Side-chain replacements in an antibody Fv against a phytoplasma GGDEF domain

This site mixes exposed hydrophobic side chains with acidic and polar groups across helices, strands and loops. A binder has to cover the greasy parts while making up for the water it strips from their polar neighbors. The target is the GGDEF domain of the membrane protein-large ribosomal subunit bL9 fusion protein from Aster yellows witches'-broom phytoplasma.

Target: KTLAIAMIAFDNLAESLIRYDLSEQSQIQGEYLSALSDYIEPYESYLKQLIDDRFLLLLNRQNLDKMLENKFSILDTIRNISHKYQLKVTLSMGIACWNLSYEKLATYSQNAIELAQKRGGDQVVVNIE

Starting Fv: VH: QVQLQESGPGLVKPSETLSLTCTVSGFTNNMVDWHWVRQAPGKGLEWLGVIDFFGITTYNTPFTSRLTISVDTSKNQFSLKLSSVTAADTAVYYCAREKNLLISHWGQGTLVTVSS VL: EIVLTQSPDFQSVTPKEKVTITCRASQSVNVKLHWYQQKPDQSPKLLIKHVSIPVSGIPSRFSGSGSGTDFTLTINSLEAEDAATYYCQQSYSSLYTFGQGTKLEIK

All structures and binding outcomes here are computed, not measured. HC and LC mark the binder's heavy and light chains, other residues are the target's, and numbering is sequential along each chain. Each mutant is made from, and compared with, the working design, meaning the best so far.

1. Q: HC Asn100 in CDR-H3 touches Ile40 and hydrogen-bonds to Glu41, while LC His50 rests on Leu33. What follows from HC p.Asn100Ile with LC p.His50Tyr?
A: Predicted binding is unchanged, so the starting design stays. Isoleucine trades the hydrogen bond for packing against Ser37 and Leu47, and tyrosine adds Ser34. Gains and losses may cancel.

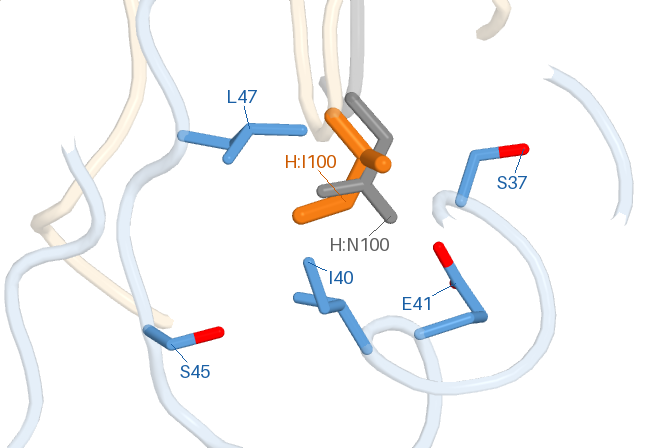
HC p.Asn100Ile, old side chain gray and new orange, with target Ser37, Ile40, Glu41 and Leu47 in blue. Dashes in these pictures mark polar contacts in a single prediction; some don't hold up in repeat predictions, and the text doesn't count them.

2. Q: What if that same asparagine, beside Ile40 and Glu41, undergoes HC p.Asn100Pro alone?
A: Predicted binding is improved, and this becomes the working design. Proline nestles against Ser37, Glu41 and Leu47, although HC Asp52 loses its salt bridge to Lys48. Since isoleucine reaches similar residues, the advantage may lie in proline's compact, loop-stiffening ring.

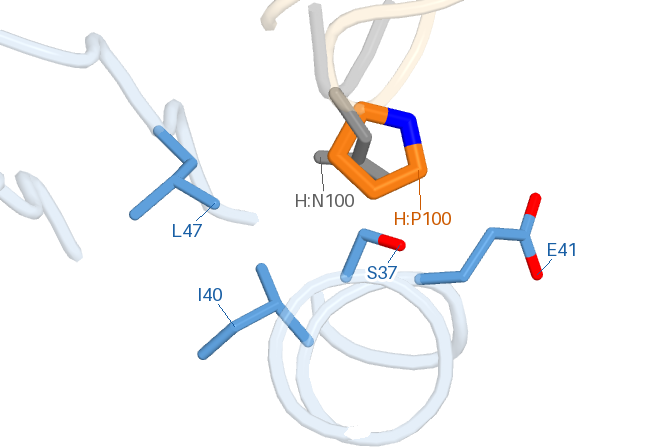
HC p.Asn100Pro beside target Ser37, Ile40, Glu41 and Leu47.

3. Q: HC Met31 and HC Phe53 cover Tyr46 and Leu58, HC Asp52 grazes Tyr46, and HC Leu101 meets Leu47, Lys48 and Phe55. How does the HC combination p.Met31Thr, p.Asp52Met, p.Phe53Val and p.Leu101Asp fare?
A: It is a far poorer predicted binder. No reliable bound arrangement emerges. Smaller side chains and a charge facing hydrophobic strand residues are plausible causes, but cannot be separated.

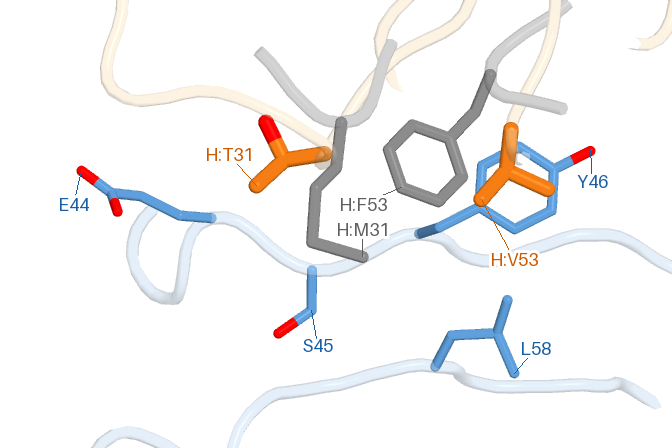
HC p.Met31Thr and p.Phe53Val with target Glu44, Ser45, Tyr46 and Leu58.

4. Q: HC Met31, Val32 and Asp33 all meet Tyr46, the valine only faintly, and HC Lys99 hydrogen-bonds to the Glu41 and Tyr43 backbone. What do HC p.Met31Ser, p.Val32Tyr, p.Asp33Tyr and p.Lys99Ser do?
A: The predicted effect is strongly negative. All the new residues form hydrogen bonds, but methionine's packing on Leu58 and lysine's backbone bonds disappear. The new polar contacts probably fail to repay those losses.

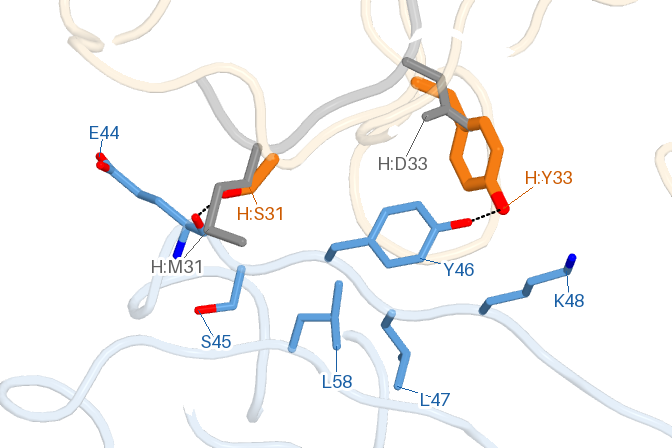
HC p.Met31Ser and p.Asp33Tyr near target Glu44, Tyr46 and Leu58.

5. Q: HC Asp52 in CDR-H2 only brushes Tyr46. Does lengthening it with HC p.Asp52Glu matter?
A: Predicted binding is unchanged, and aspartate stays. Glutamate forms a salt bridge with Lys48, perhaps earning only enough to pay for dehydrating and ordering the pair.

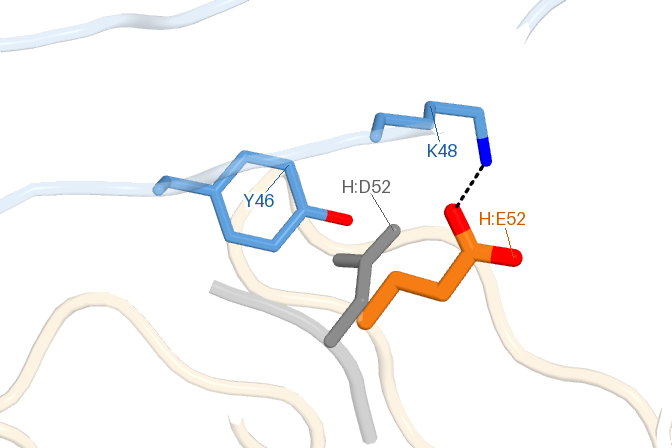
HC p.Asp52Glu with target Tyr46 and Lys48.

6. Q: HC Lys99 bonds to the Glu41 and Tyr43 backbone, and LC Ile53 lies on helical Gly30, Glu31 and Ser34. What comes of HC p.Lys99Arg with LC p.Ile53Val?
A: A slightly stronger binder is expected, and both replacements enter the working design. Arginine adds a bond to the Ser45 backbone and a salt bridge to Glu41, while valine keeps isoleucine's partners. Arginine's broad guanidinium group may explain the gain, though neither replacement is tested alone.

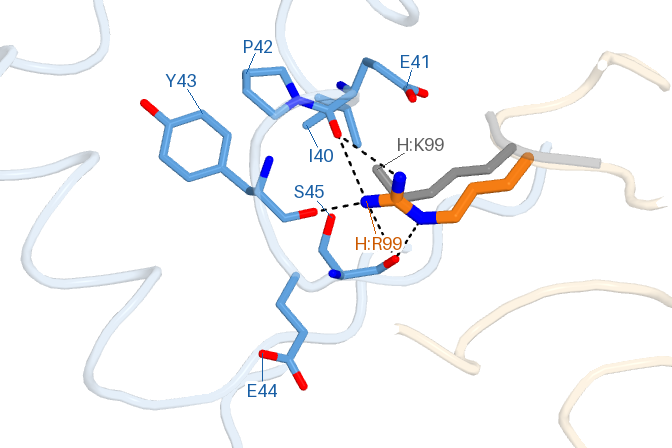
HC p.Lys99Arg beside target Glu41, Tyr43 and Ser45.

7. Q: LC Lys32 in CDR-L1 leans on Leu33 and hydrogen-bonds to Gln49. What does LC p.Lys32Gln do?
A: The predicted effect is neutral, so lysine remains. Glutamine keeps the Gln49 bond without the Leu33 contact, suggesting that a positive charge is dispensable here.

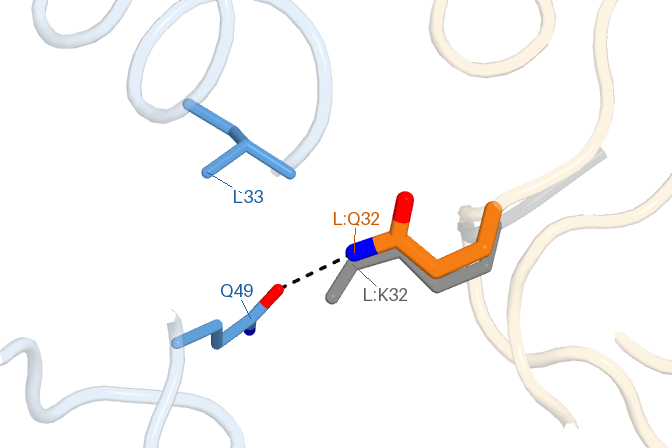
LC p.Lys32Gln with target Leu33 and Gln49.

8. Q: HC Val32 skims Tyr46, and HC Asp52 skims Tyr46 and Lys48. What happens with HC p.Val32Tyr and p.Asp52Phe?
A: Predicted binding is greatly reduced. Neither ring finds a firm contact, and HC Met31 leaves Glu44, Tyr46 and Leu58 for Leu59. The added bulk may distort the loops.

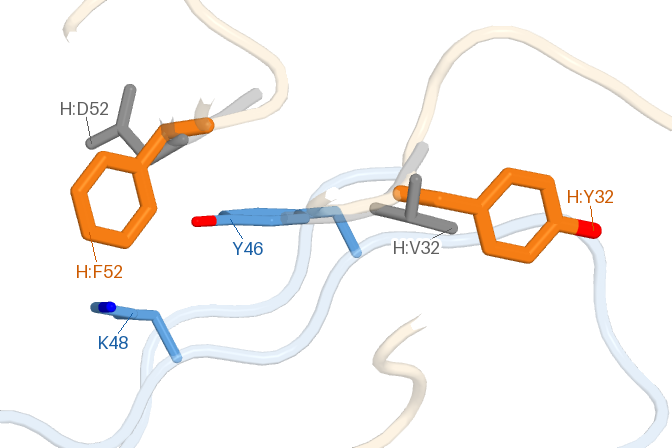
HC p.Asp52Phe and p.Val32Tyr near target Tyr46 and Lys48.

9. Q: LC Ser52 in CDR-L2 just reaches helical Gln27. How does LC p.Ser52Met fare?
A: This mutant is expected to be a much weaker binder. Methionine packs against Gln27, but LC His50 and LC Val53 lose Gly30, and HC Leu101 loses Lys48. The longer side chain may wedge the loop away from the helix.

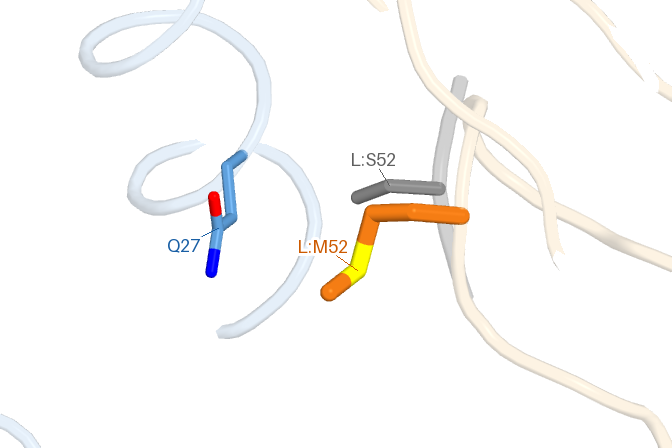
LC p.Ser52Met beside target Gln27.

10. Q: HC Asn29 touches Glu44, HC Arg99 and HC Pro100 engage Glu41 and its surroundings, and LC Val53 lies on the helix. What results from HC p.Asn29Asp, p.Arg99Lys and p.Pro100Asn with LC p.Val53Ile?
A: The predicted effect is negative. The Glu41 salt bridge, some backbone bonds and proline's packing vanish. Undoing the earlier gains could account for this, and aspartate may also repel Glu44.

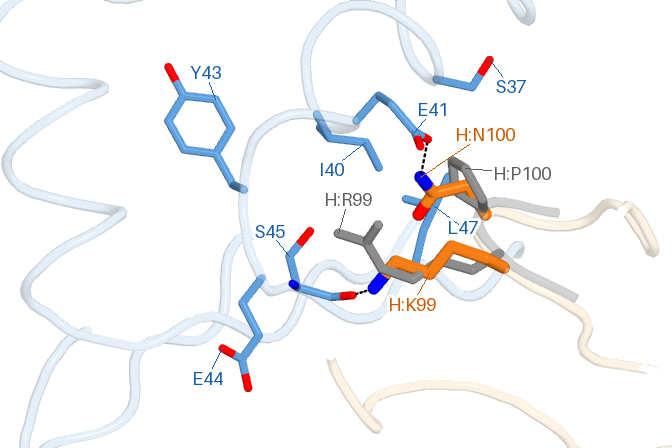
HC p.Arg99Lys and p.Pro100Asn with target Ser37, Glu41, Tyr43, Ser45 and Leu47.

11. Q: HC Pro100 sits against Ser37, Glu41 and Leu47. What does HC p.Pro100Asn do by itself?
A: Predicted binding is reduced. Asparagine hydrogen-bonds to Glu41 but gives up the packing, and HC Arg99 loses the Ser45 backbone. Proline may therefore also help position its neighbor.

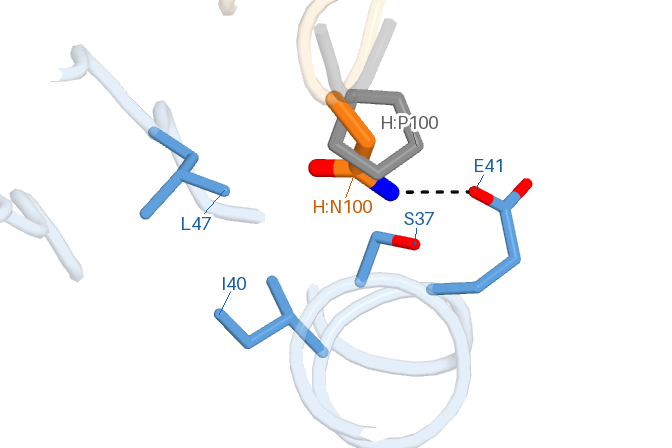
HC p.Pro100Asn beside target Ser37, Ile40, Glu41 and Leu47.

12. Q: LC Lys32 contacts Leu33 and Gln49. What is the effect of an aromatic ring there, through LC p.Lys32Tyr?
A: The mutant is an equally good predicted binder and is not adopted. Tyrosine lies against both residues and keeps the Gln49 hydrogen bond, so this position seems tolerant of shape.

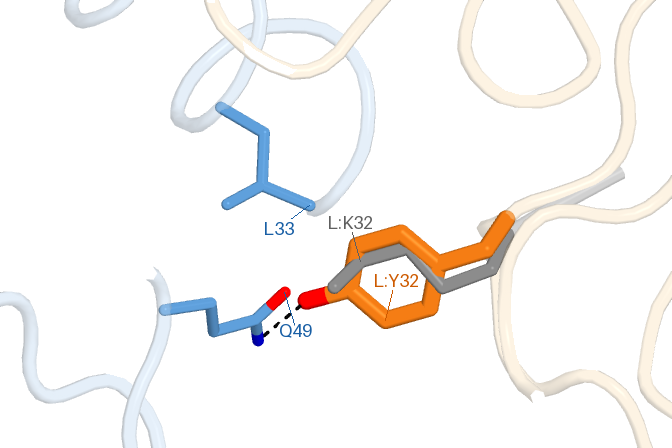
LC p.Lys32Tyr with target Leu33 and Gln49.

13. Q: HC Asp52 grazes Tyr46 and Lys48, while HC Pro100 meets Ser37, Glu41 and Leu47. How do HC p.Asp52Glu and p.Pro100Asn combine?
A: A weaker binder is expected. The Lys48 salt bridge forms, but the packing on Ser37 and Leu47 is lost. The single replacements point to proline's removal as the cause.

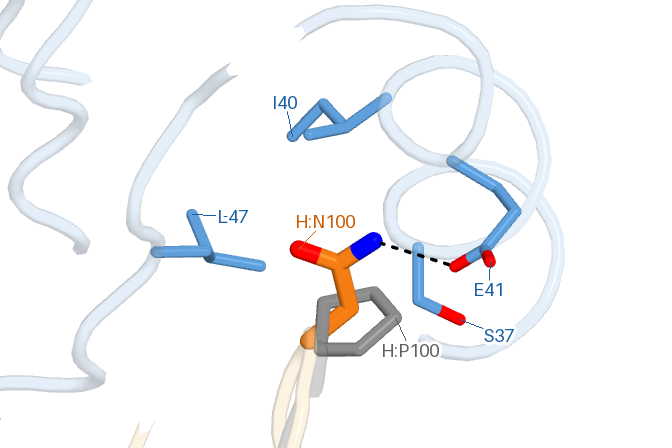
HC p.Pro100Asn near target Ser37, Ile40, Glu41 and Leu47.

14. Q: HC Gly55 and HC Glu98 lack lasting target contacts, HC Pro100 meets Ser37, Glu41 and Leu47, and LC Lys32 meets Leu33 and Gln49. What about HC p.Gly55Leu, p.Glu98Gln and p.Pro100Asn with LC p.Lys32Asn?
A: Predicted binding is unchanged, and the working design stands. HC Asn100 bonds to Glu41 and LC Asn32 to Gln49, while the other new residues stay unengaged. Something apparently offsets the loss of proline, but the contacts do not reveal what.

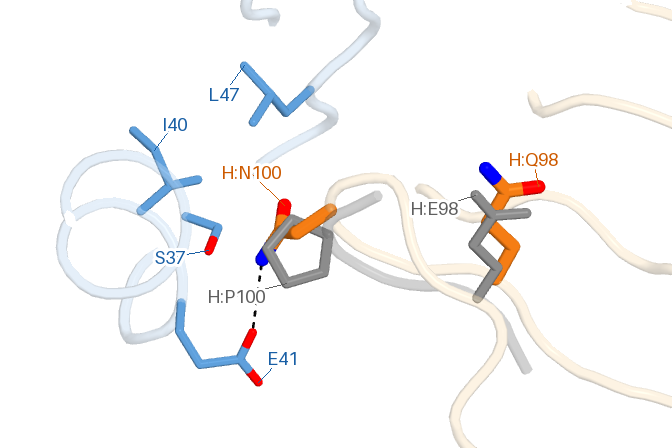
HC p.Pro100Asn and p.Glu98Gln with target Ser37, Ile40, Glu41 and Leu47.

15. Q: HC Phe53 covers Tyr46 and Leu58, and HC Pro100 touches Ser37, Glu41 and Leu47. What follows from HC p.Phe53Ile with p.Pro100Tyr?
A: The result is a much poorer predicted binder. Isoleucine misses Leu58, tyrosine bonds to the Ile40 and Tyr43 backbone but misses Leu47, and HC Phe54 leaves Tyr46. Disrupted strand packing is the likely cost, and either replacement could be responsible.

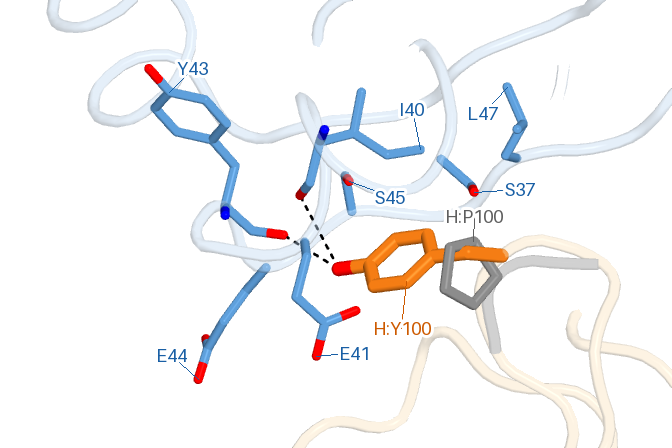
HC p.Pro100Tyr beside target Ser37, Ile40, Glu41, Tyr43 and Leu47.

16. Q: HC Asn29 touches Glu44 and LC Lys32 meets Leu33 and Gln49, whereas HC Ser104 and LC Tyr92 have no persistent target partner. What do HC p.Asn29Ser and p.Ser104Gly do with LC p.Lys32Asn and p.Tyr92Arg?
A: Predicted binding is slightly improved, and all four are kept. Serine retains Glu44 and asparagine retains Gln49. Target Asp52 gains a salt bridge from LC Arg92 and a hydrogen bond from LC Asn30, while HC Arg99 loses its Glu41 salt bridge. Engaging this loop aspartate may help, but no replacement is isolated.

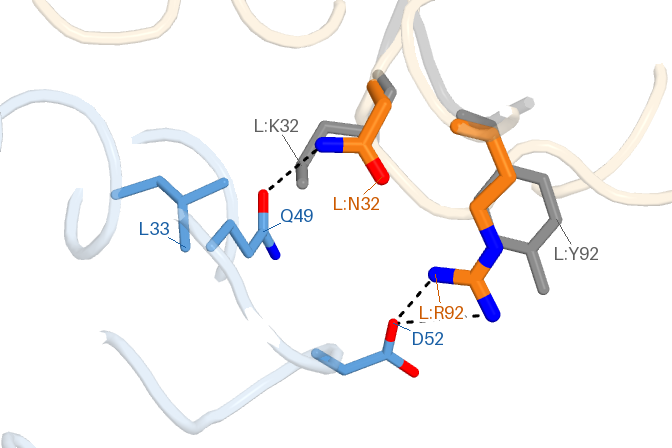
LC p.Lys32Asn and p.Tyr92Arg with target Leu33, Gln49 and Asp52.

Mutant 16 is the best overall, a far better predicted binder than the start, with a confidently modelled interface. It carries HC p.Asn29Ser, p.Lys99Arg, p.Asn100Pro and p.Ser104Gly, plus LC p.Lys32Asn, p.Ile53Val and p.Tyr92Arg.

Final Fv: VH: QVQLQESGPGLVKPSETLSLTCTVSGFTSNMVDWHWVRQAPGKGLEWLGVIDFFGITTYNTPFTSRLTISVDTSKNQFSLKLSSVTAADTAVYYCARERPLLIGHWGQGTLVTVSS VL: EIVLTQSPDFQSVTPKEKVTITCRASQSVNVNLHWYQQKPDQSPKLLIKHVSVPVSGIPSRFSGSGSGTDFTLTINSLEAEDAATYYCQQSRSSLYTFGQGTKLEIK

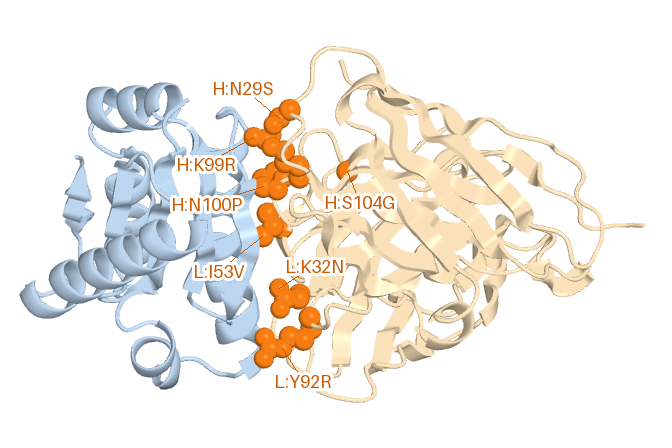
The final complex, target pale blue and binder pale orange, with side chains that differ from the start as orange spheres.

The predictions favor hydrophobic cover for the target's strands: HC Met31, Phe53 and Phe54 over target Tyr46 and Leu58, and HC Leu101 against Leu47. The clearest single preference is for compact, rigid proline at HC 100. Smaller gains, seen only in combinations, accompany arginine at HC 99, donating hydrogen bonds to the target backbone, and at LC 92, facing target Asp52. LC 32 accepts varied side chains that hydrogen-bond to Gln49, and HC 52 accepts either acidic residue.

The predictions disfavor a long side chain in place of LC Ser52, as well as combinations that shrink the heavy chain's hydrophobic residues or put tyrosine at HC 32. An added salt bridge or hydrogen bond does not by itself ensure better predicted binding, especially when existing packing is lost.